User: The target is an exosome subunit, or possibly one domain of it, from an unclassified Candidatus Bathyarchaeota: MGKVPIAYIEIGVFAHATEDEEKVLEAARSLIPKEHLENVTFKKRRLKGDYGNPITFFKTKIRDIQVIEGIVENLSLNLSQDDKERVLREFDLRLDKGSLYIRLDKQLALKKNLRLCRSDPLHVKIRFKAKKAQKVAEICRQVGIIP

The starting binder is an antibody Fv: VH: QVQLPESGPRLVKPSETLSLTCSVSGESIGSGNKRWTWIRQHPGKGLEWIGNIHPVFGAYYSPSLKTRLTISIDTSKNQFYLRLNSATAADTAVYYCARTRKILMWPSGGIGIKIVWGQGTTVTVSS VL: DIVMTQSPLSLPVTPGEPASISCRSSQSLLDSDGYSFRDWYLQKPGQSPQLLIYLISKRASGVPDRFSGSGSGTYFTLKISRVEAEDVGVYYCMQLYGNLLTFGQGTKVEIK

A model of the two together, with the target as the first chain:
């Protein structure tokens, strides 16, 4: 049962006051295989920005191995080769104690176009059971999210 | 180019274990998001999926064979394996190894599955 | 257990005539969201199977437009509007649901 080297995936996204909350949530949901969506619940938190404007944060944590496989497959299929190379070049910056952080353009994600993005991203955290960067990189290569 | 030769005994006695090896060349079986697959074809009949394996996510088995079936992978040897216990005459077939991979289908952006087939090897189960 | 039932199993045709092959899945799960891929493959004599139709109705690259697919629910159909001699072989429907791949029994199409 502990054979899979990924413990869980977290997906999170902010919806700002000027955005359609449902569309923003759908961007995050688009990473999840459709057959598993009914088994995935996003928790919603209401927050306030610097000027008191409402901000909503959606987050889910996924431990189901079949859902994890589907999300990783989605990343592997839809990330560009250039972005996979960038994840590898920046691996030490994106890896923290066995957690790999990938930030994606939330608007492009709705179109199944997964592109790395620094501004207002769709947040993906992959928690590996291994902690050493070399081992985590080997797993990422095996699942096709880096070259 | 990818090649997927199958190897193993051509004759297996009833109740013994049917064991096959797929030796992959032309690419690493340990990289990319693809599954390494066994498919068989009974004499004069169609294709039957047996199961597959991913080096990270493990194996999936045909429900009808699951209780007798083990598929394993050795990335250092670039090989994956079929083990089918308690063989019977009903297991006589041509056995294929294959690589199965989901791909983007241009221009719609839909998703298809690509299968690259091995040559096939005939296994006969008889006394 | 998912069972894919193809009909007919043997289909002799005259060139120029239409042909139709149907496939029925025993599992009613066809969330239209369908990561249950419903595809058609052709295995020509002496060749490995090749993809014809994916996602019920989409033609694969290079597939002539005389091939079309349709379907809903547990039922889907491959049609050849005018059979040509090169279309002989065994046609398989295929479903991928999750990680479970299932083939139909095959339909042997041959010139009479």
């Amino acid at each position: 049962m502990g054979k899979v080297p990924i413990a869980y995936i977290e997906i999170g996204v902010f919806a700002h006051a000027t955005e359609d909350e449902e569309k923003v949530l759908e961007a995050a949901r688009s990473l999840i295989p459709k057959e598993h969506l009914e088994n995935v619940t996003f928790k919603k938190r209401r927050l306030k920005g610097d000027y008191g404007n409402p901000i909503t944060f959606f987050k889910t944590k996924i431990r189901d191995i079949q859902v994890i496989e589907g999300i990783v497959e989605n990343l592997s299929l839809n990330l560009s080769q250039d972005d996979k190379e960038r994840v590898l070049r920046e691996f030490d910056l994106r890896l923290d104690k066995g957690s790999l952080y990938i930030r994606l353009d939330k608007q492009l994600a709705l179109k199944k176009n997964l592109r790395l993005c620094r501004s207002d991203p769709l947040h993906v955290k992959i928690r590996f059971k291994a902690k050493k960067a070399q081992k985590v990189a080997e797993i990422c290569r095996q699942v096709g999210i880096i070259p | 180019q990818v090649q997927l030769p199958e190897s193993g005994p051509r004759l297996v006695k009833p109740s013994e274990t049917l064991s096959l090896t797929c030796s992959v060349s032309g690419e690493s079986i340990g990289s990319g998001n693809k599954r390494w697959t066994w498919i068989r074809q009974h004499p004069g009949k169609g294709l039957e999926w047996i199961g597959n394996i991913h080096p990270v996510f493990g194996a999936y088995y045909s429900p009808s064979l699951k209780t007798r079936l083990t598929i394993s992978i050795d990335t250092s040897k670039n090989q994956f394996y079929l083990r089918l216990n308690s063989a019977t005459a009903a297991d006589t077939a041509v056995y294929y190894c294959a690589r199965t991979r989901k791909i983007l289908m241009w221009p719609s952006g839909g998703i298809g599955i690509k299968i690259v087939w091995g040559q096939g090897t005939t296994v006969t189960v008889s006394s | 257990d998912i069972v894919m039932t193809q009909s007919p199993l043997s289909l002799p045709v005259t060139p120029g005539e239409p042909a139709s092959i149907s496939c029925r899945s025993s599992q009613s799960l066809l969330d239209s969201d369908g990561y249950s891929f419903r595809d058609w493959y052709l295995q020509k004599p002496g060749q490995s199977p090749q993809l014809l139709i994916y996602l019920i109705s989409k033609r694969a690259s290079g597939v002539p437009d005389r091939f079309s697919g349709s379907g809903s629910g547990t039922y889907f159909t491959l049609k050849i509007s005018r059979v040509e001699a090169e279309d002989v072989g065994v046609y398989y429907c295929m479903q991928l649901y999750g990680n479970l791949l299932t083939f139909g029994q095959g339909t042997k199409v041959e010139i009479k």

Where do they meet?

Expert: The site is largely helical, including target Lys34, Glu35, Glu69, Val72, Glu73, Ser76, Leu77 and Arg141 to Val143, with loops supplying Val4 to Ile6 and Lys112. All structures and binding outcomes here are computed predictions, not measurements. H: and L: mark the antibody's heavy and light chains, each numbered sequentially; unprefixed residues are the target's. Each trial is compared with the baseline, the best design so far.

User: Is the L:Asn99Ser variant a weaker or stronger partner for the target?

Expert: Apparently neither, by prediction, so the baseline stays. L:Asn99, in CDR-L3, only grazes Glu69 and may have little to lose. The serine variant's placement is too uncertain to describe its contacts.

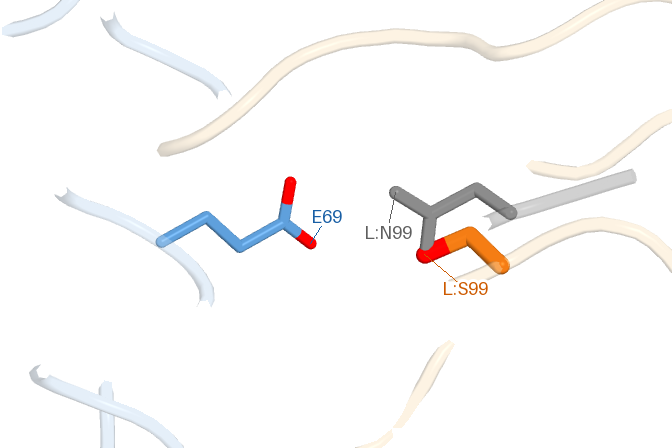
L:Asn99Ser near Glu69, with the old side chain gray, the new one orange and target residues blue. Here and below, any dashes link polar atoms that lie close in one sampled model; a bond that most other predictions lack is treated as absent in the text.

User: Does binding survive H:Val56Leu intact?

Expert: No, it is predicted to weaken. H:Val56, in CDR-H2, nestles against Pro5, Gln142 and Val143. The longer leucine may crowd that spot, though the variant has no reliable pose to confirm this.

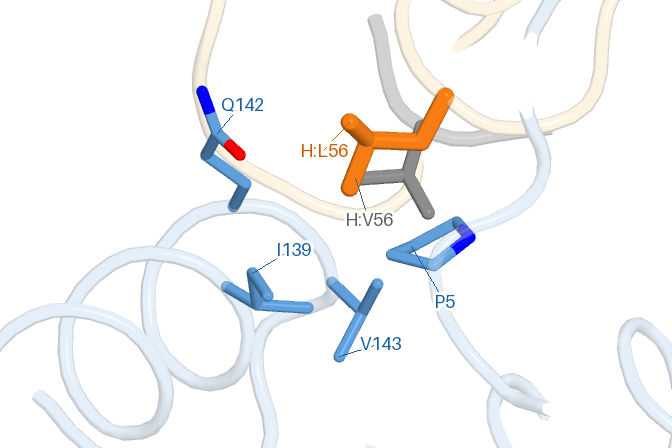
H:Val56Leu with Pro5, Ile139, Gln142 and Val143.

User: Does H:Arg35Lys + H:His54Met undermine what the baseline does well?

Expert: Yes, the model suggests it does. H:Arg35, in CDR-H1, forms a salt bridge with Glu69, while H:His54, in CDR-H2, rests on Val143. Lysine keeps the charge but lacks arginine's broad hydrogen-bonding tip, and methionine replaces a ring with a flexible chain. The new contacts are uncertain, and either mutation could be responsible.

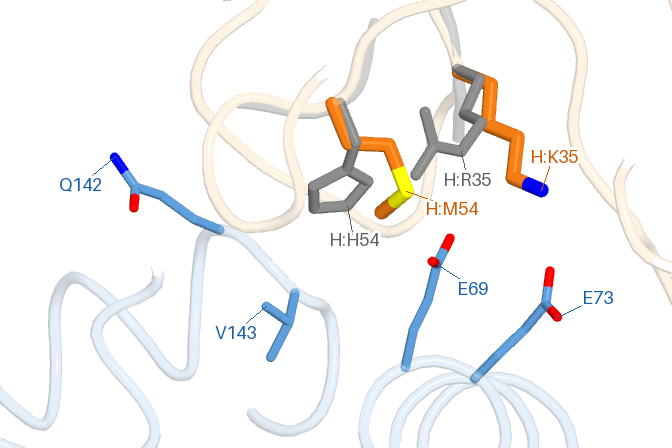
H:Arg35Lys + H:His54Met with Glu69, Glu73, Gln142 and Val143.

User: Characterise the binding outcome of H:Lys102Thr.

Expert: Impaired binding is predicted. H:Lys102, in CDR-H3, lies against Glu73 and pairs with its charge. Short, neutral threonine cannot make that salt bridge, a likely explanation, although the variant cannot be placed with confidence.

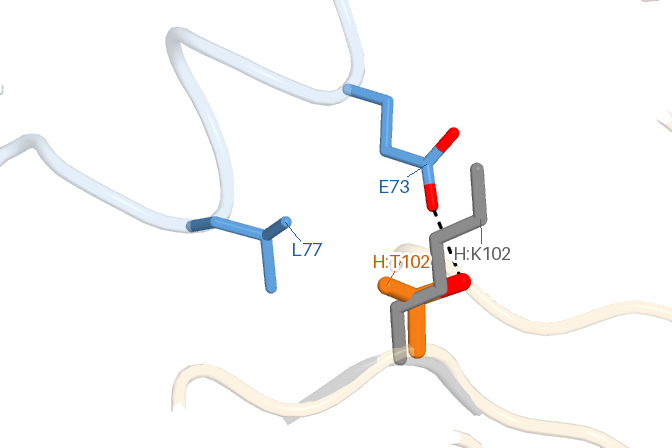
H:Lys102Thr with Glu73 and Leu77.

User: Does H:Trp106Arg + L:Asn99Tyr make a weaker or stronger partner?

Expert: Much stronger, the prediction says, and both mutations enter the baseline. L:Tyr99 packs against Glu69, which asparagine hardly reached. H:106, in CDR-H3, has no lasting target contact as either tryptophan or arginine. The tyrosine's larger surface is the visible explanation, but this trial cannot divide the credit.

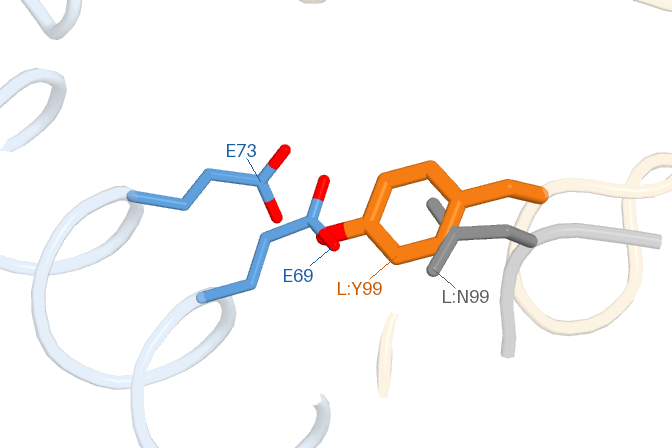
L:Asn99Tyr with Glu69 and Glu73.

User: Does binding come through H:Phe57Ile intact?

Expert: No, predicted binding weakens sharply. H:Phe57, in CDR-H2, sits among Val4, Ile6, Ile65, Glu69, Val72 and Val143, a mostly hydrophobic patch. No dependable pose emerges with isoleucine. It is also hydrophobic, so the patch probably needs the ring's size and flat shape.

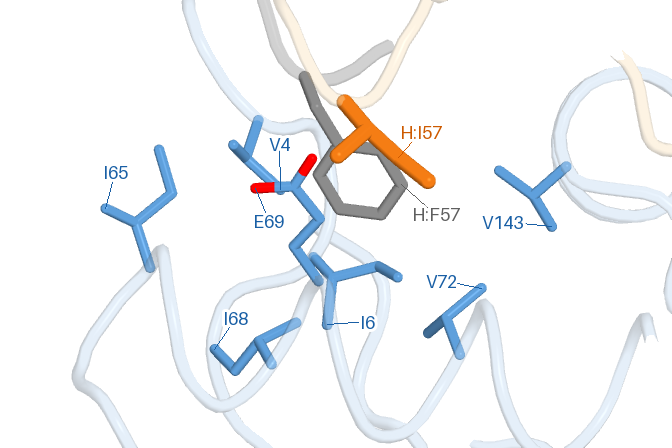
H:Phe57Ile with Val4, Ile6, Ile65, Ile68, Glu69, Val72 and Val143.

User: Does H:Asn33Asp + L:Tyr99Ser undercut the baseline?

Expert: Yes, it is expected to bind less well. H:Asn33, in CDR-H1, leans on Val143; the aspartate touches Ser76 and brings negative charge close to Glu73. L:Ser99 loses the tyrosine's packing on Glu69. Elsewhere, H:His54 gains a hydrogen bond to the Gln142 backbone and H:Tyr60 packs on Glu69, apparently without compensating. Repulsion, lost packing or both could explain the decline.

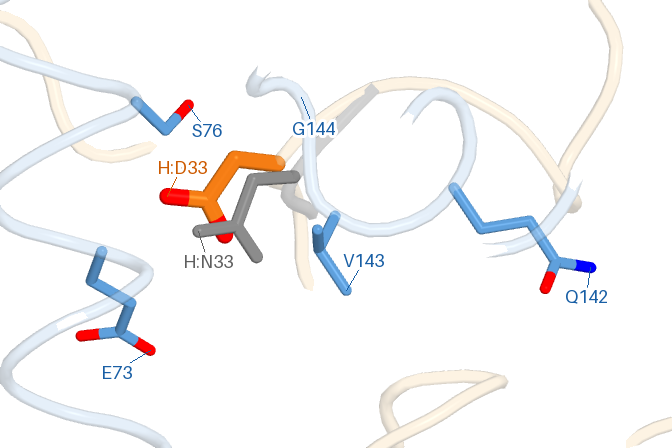
H:Asn33Asp with Glu73, Ser76, Gln142, Val143 and Gly144.

User: How would you characterise the outcome of H:Gly112Lys?

Expert: Improved binding, as modelled, and the mutation joins the baseline. Neither residue at this CDR-H3 position holds a target contact, so contacts do not explain the gain. Replacing glycine might restrain the loop, or positive charge might suit the site's glutamates, but both ideas are conjecture.

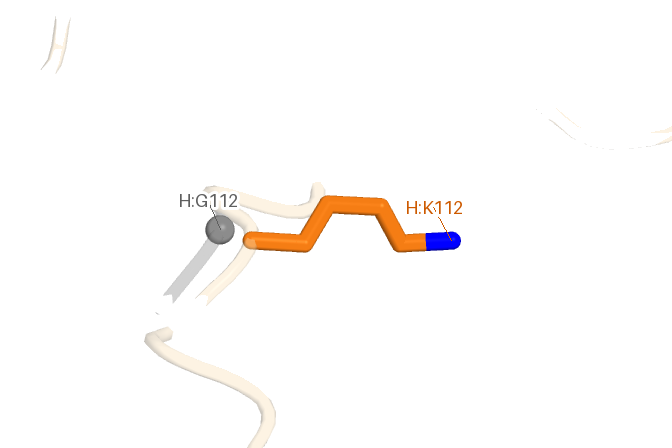
H:Gly112Lys, with no target residue close enough to draw.

User: Is the L:Phe37Tyr variant a weaker or stronger partner?

Expert: Weaker, it appears from the model. This CDR-L1 position stays off the target with or without the added hydroxyl. H:His54 even gains a hydrogen bond to the Gln142 backbone, so the contacts leave the loss unexplained.

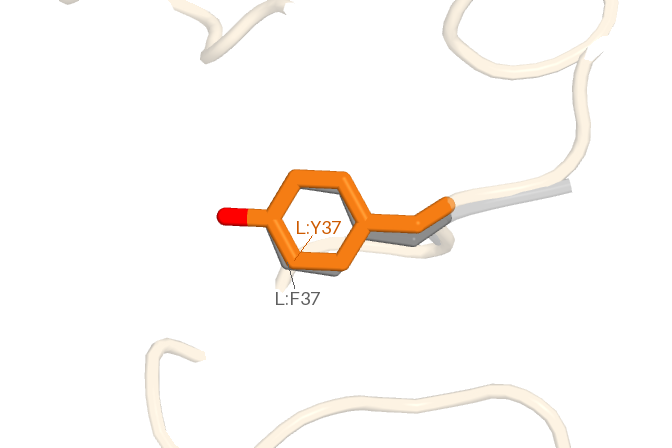
L:Phe37Tyr, with no target residue near enough to show.

User: Does binding survive H:Arg35Trp intact?

Expert: No, a large loss is predicted. Tryptophan packs against Glu69 but cannot replace arginine's salt bridge. H:Pro55 gains contact with Gln142, yet H:Phe57 loses Ile6, and L:Tyr99 loses the packing and hydrogen bond it has with Glu73 in the baseline. The bulky ring seems to disturb its neighbours as well as removing a charge pair.

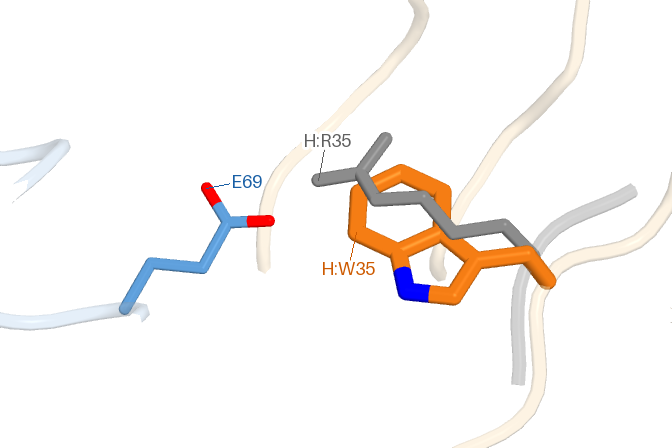
H:Arg35Trp beside Glu69.

User: Does L:Asp31Lys undermine what the baseline does well?

Expert: No, it keeps pace in the prediction, and the baseline is unchanged. L:Asp31, in CDR-L1, sits near the similarly charged Glu35. Lysine removes that pairing but finds no steady partner, and L:Asp33 now comes close to Glu35. One repulsion may simply replace another.

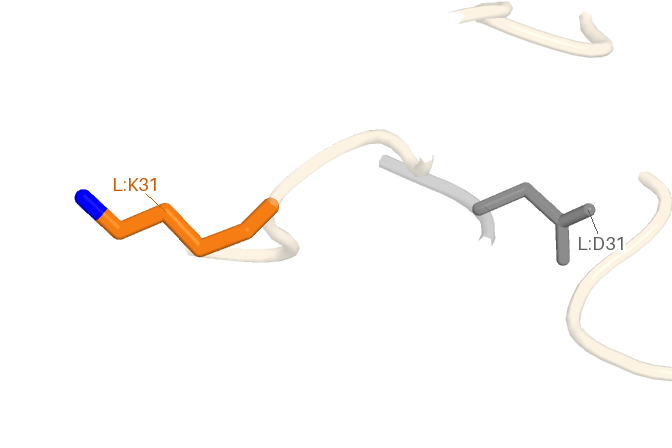
L:Asp31Lys, with the old binder laid onto the new pose and no target residue close enough to draw.

User: Characterise the binding outcome of H:Gly30Pro + H:Tyr60Gly.

Expert: Severely impaired binding is predicted. In CDR-H1, H:Pro30 packs on Gln142, which glycine only brushed. In CDR-H2, removing the H:Tyr60 side chain erases its hydrogen bond to Glu69. That loss is a plausible cause, but proline also constrains the backbone, and the effects cannot be separated here.

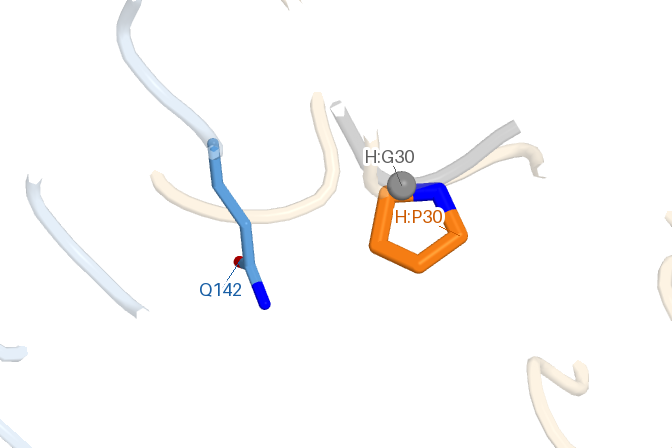
H:Gly30Pro beside Gln142.

User: Is the H:Ile111Val variant a weaker or stronger partner?

Expert: Stronger, by prediction, and it becomes the baseline. Both side chains at this CDR-H3 position pack against Leu77. Valine keeps the hydrophobic contact with one carbon fewer and may fit more comfortably, though the contacts alone show no reason for the gain.

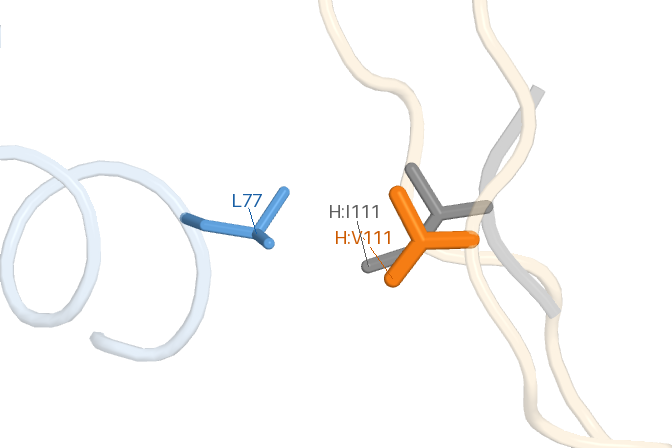
H:Ile111Val beside Leu77.

User: Does binding remain intact with H:Gly109Arg?

Expert: No, it weakens in the model. Neither residue at this CDR-H3 position engages the target steadily, but H:Asn33 loses its packing on Ser76. The loop may need glycine's flexibility here. Adding positive charge to it is evidently no general recipe.

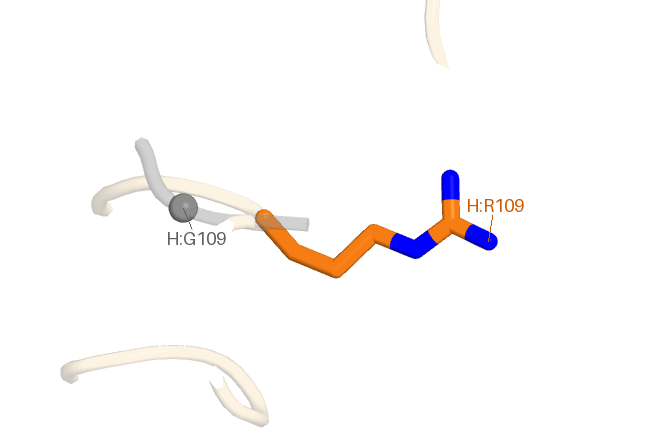
H:Gly109Arg, with no target residue within drawing range.

User: Which design comes out best?

Expert: The one carrying H:Trp106Arg + H:Ile111Val + H:Gly112Lys + L:Asn99Tyr. It is predicted to bind far better than the start, with a confidently modelled interface: VH: QVQLPESGPRLVKPSETLSLTCSVSGESIGSGNKRWTWIRQHPGKGLEWIGNIHPVFGAYYSPSLKTRLTISIDTSKNQFYLRLNSATAADTAVYYCARTRKILMRPSGGVKIKIVWGQGTTVTVSS VL: DIVMTQSPLSLPVTPGEPASISCRSSQSLLDSDGYSFRDWYLQKPGQSPQLLIYLISKRASGVPDRFSGSGSGTYFTLKISRVEAEDVGVYYCMQLYGYLLTFGQGTKVEIK

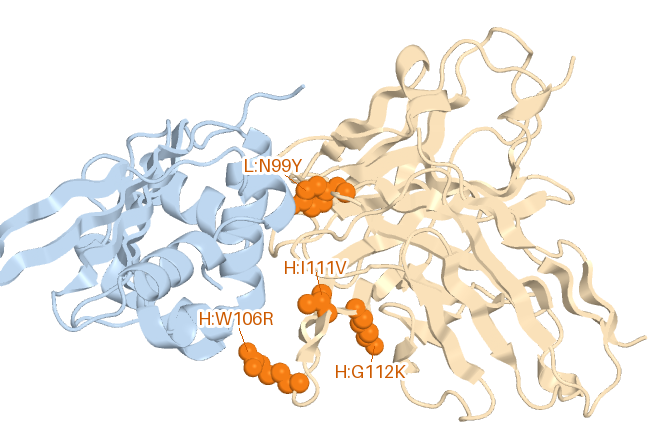
The final complex, with the target pale blue, the binder pale orange and side chains that differ from the start as orange spheres.

User: What does this target want from a binder?

Expert: The predictions favor a close hydrophobic fit beside positive and hydrogen-bonding partners for the glutamates. The patch formed by Val4, Pro5, Ile6, Val72 and Val143 suits aromatic H:Phe57 and compact H:Val56, with H:His54 alongside. Leu77 takes the aliphatic H:Leu104 and H:Val111.

Glu69 pairs with H:Arg35 and accepts a hydrogen bond from H:Tyr60, while Glu73 pairs with H:Lys102. L:Tyr99 lies against both glutamates and hydrogen-bonds to Glu73. Around them, H:Gly32 bonds backbone to backbone with Arg141, H:Asn33 touches Ser76 and Val143, and L:Asp33 forms a salt bridge with the target's Lys112. H:Lys112 is favored without a steady contact, and H:Arg106 is retained with its own contribution unknown.

The predictions argue against removing the charge at H:35 or H:102, lengthening H:Val56 to leucine or trading H:Phe57 for isoleucine. Less certainly, since these come from paired mutations, they discourage an acid near Glu73 and stripping the tyrosines at H:60 and L:99. Positions off the interface also need care: the model prefers H:Gly109 to arginine and L:Phe37 to tyrosine.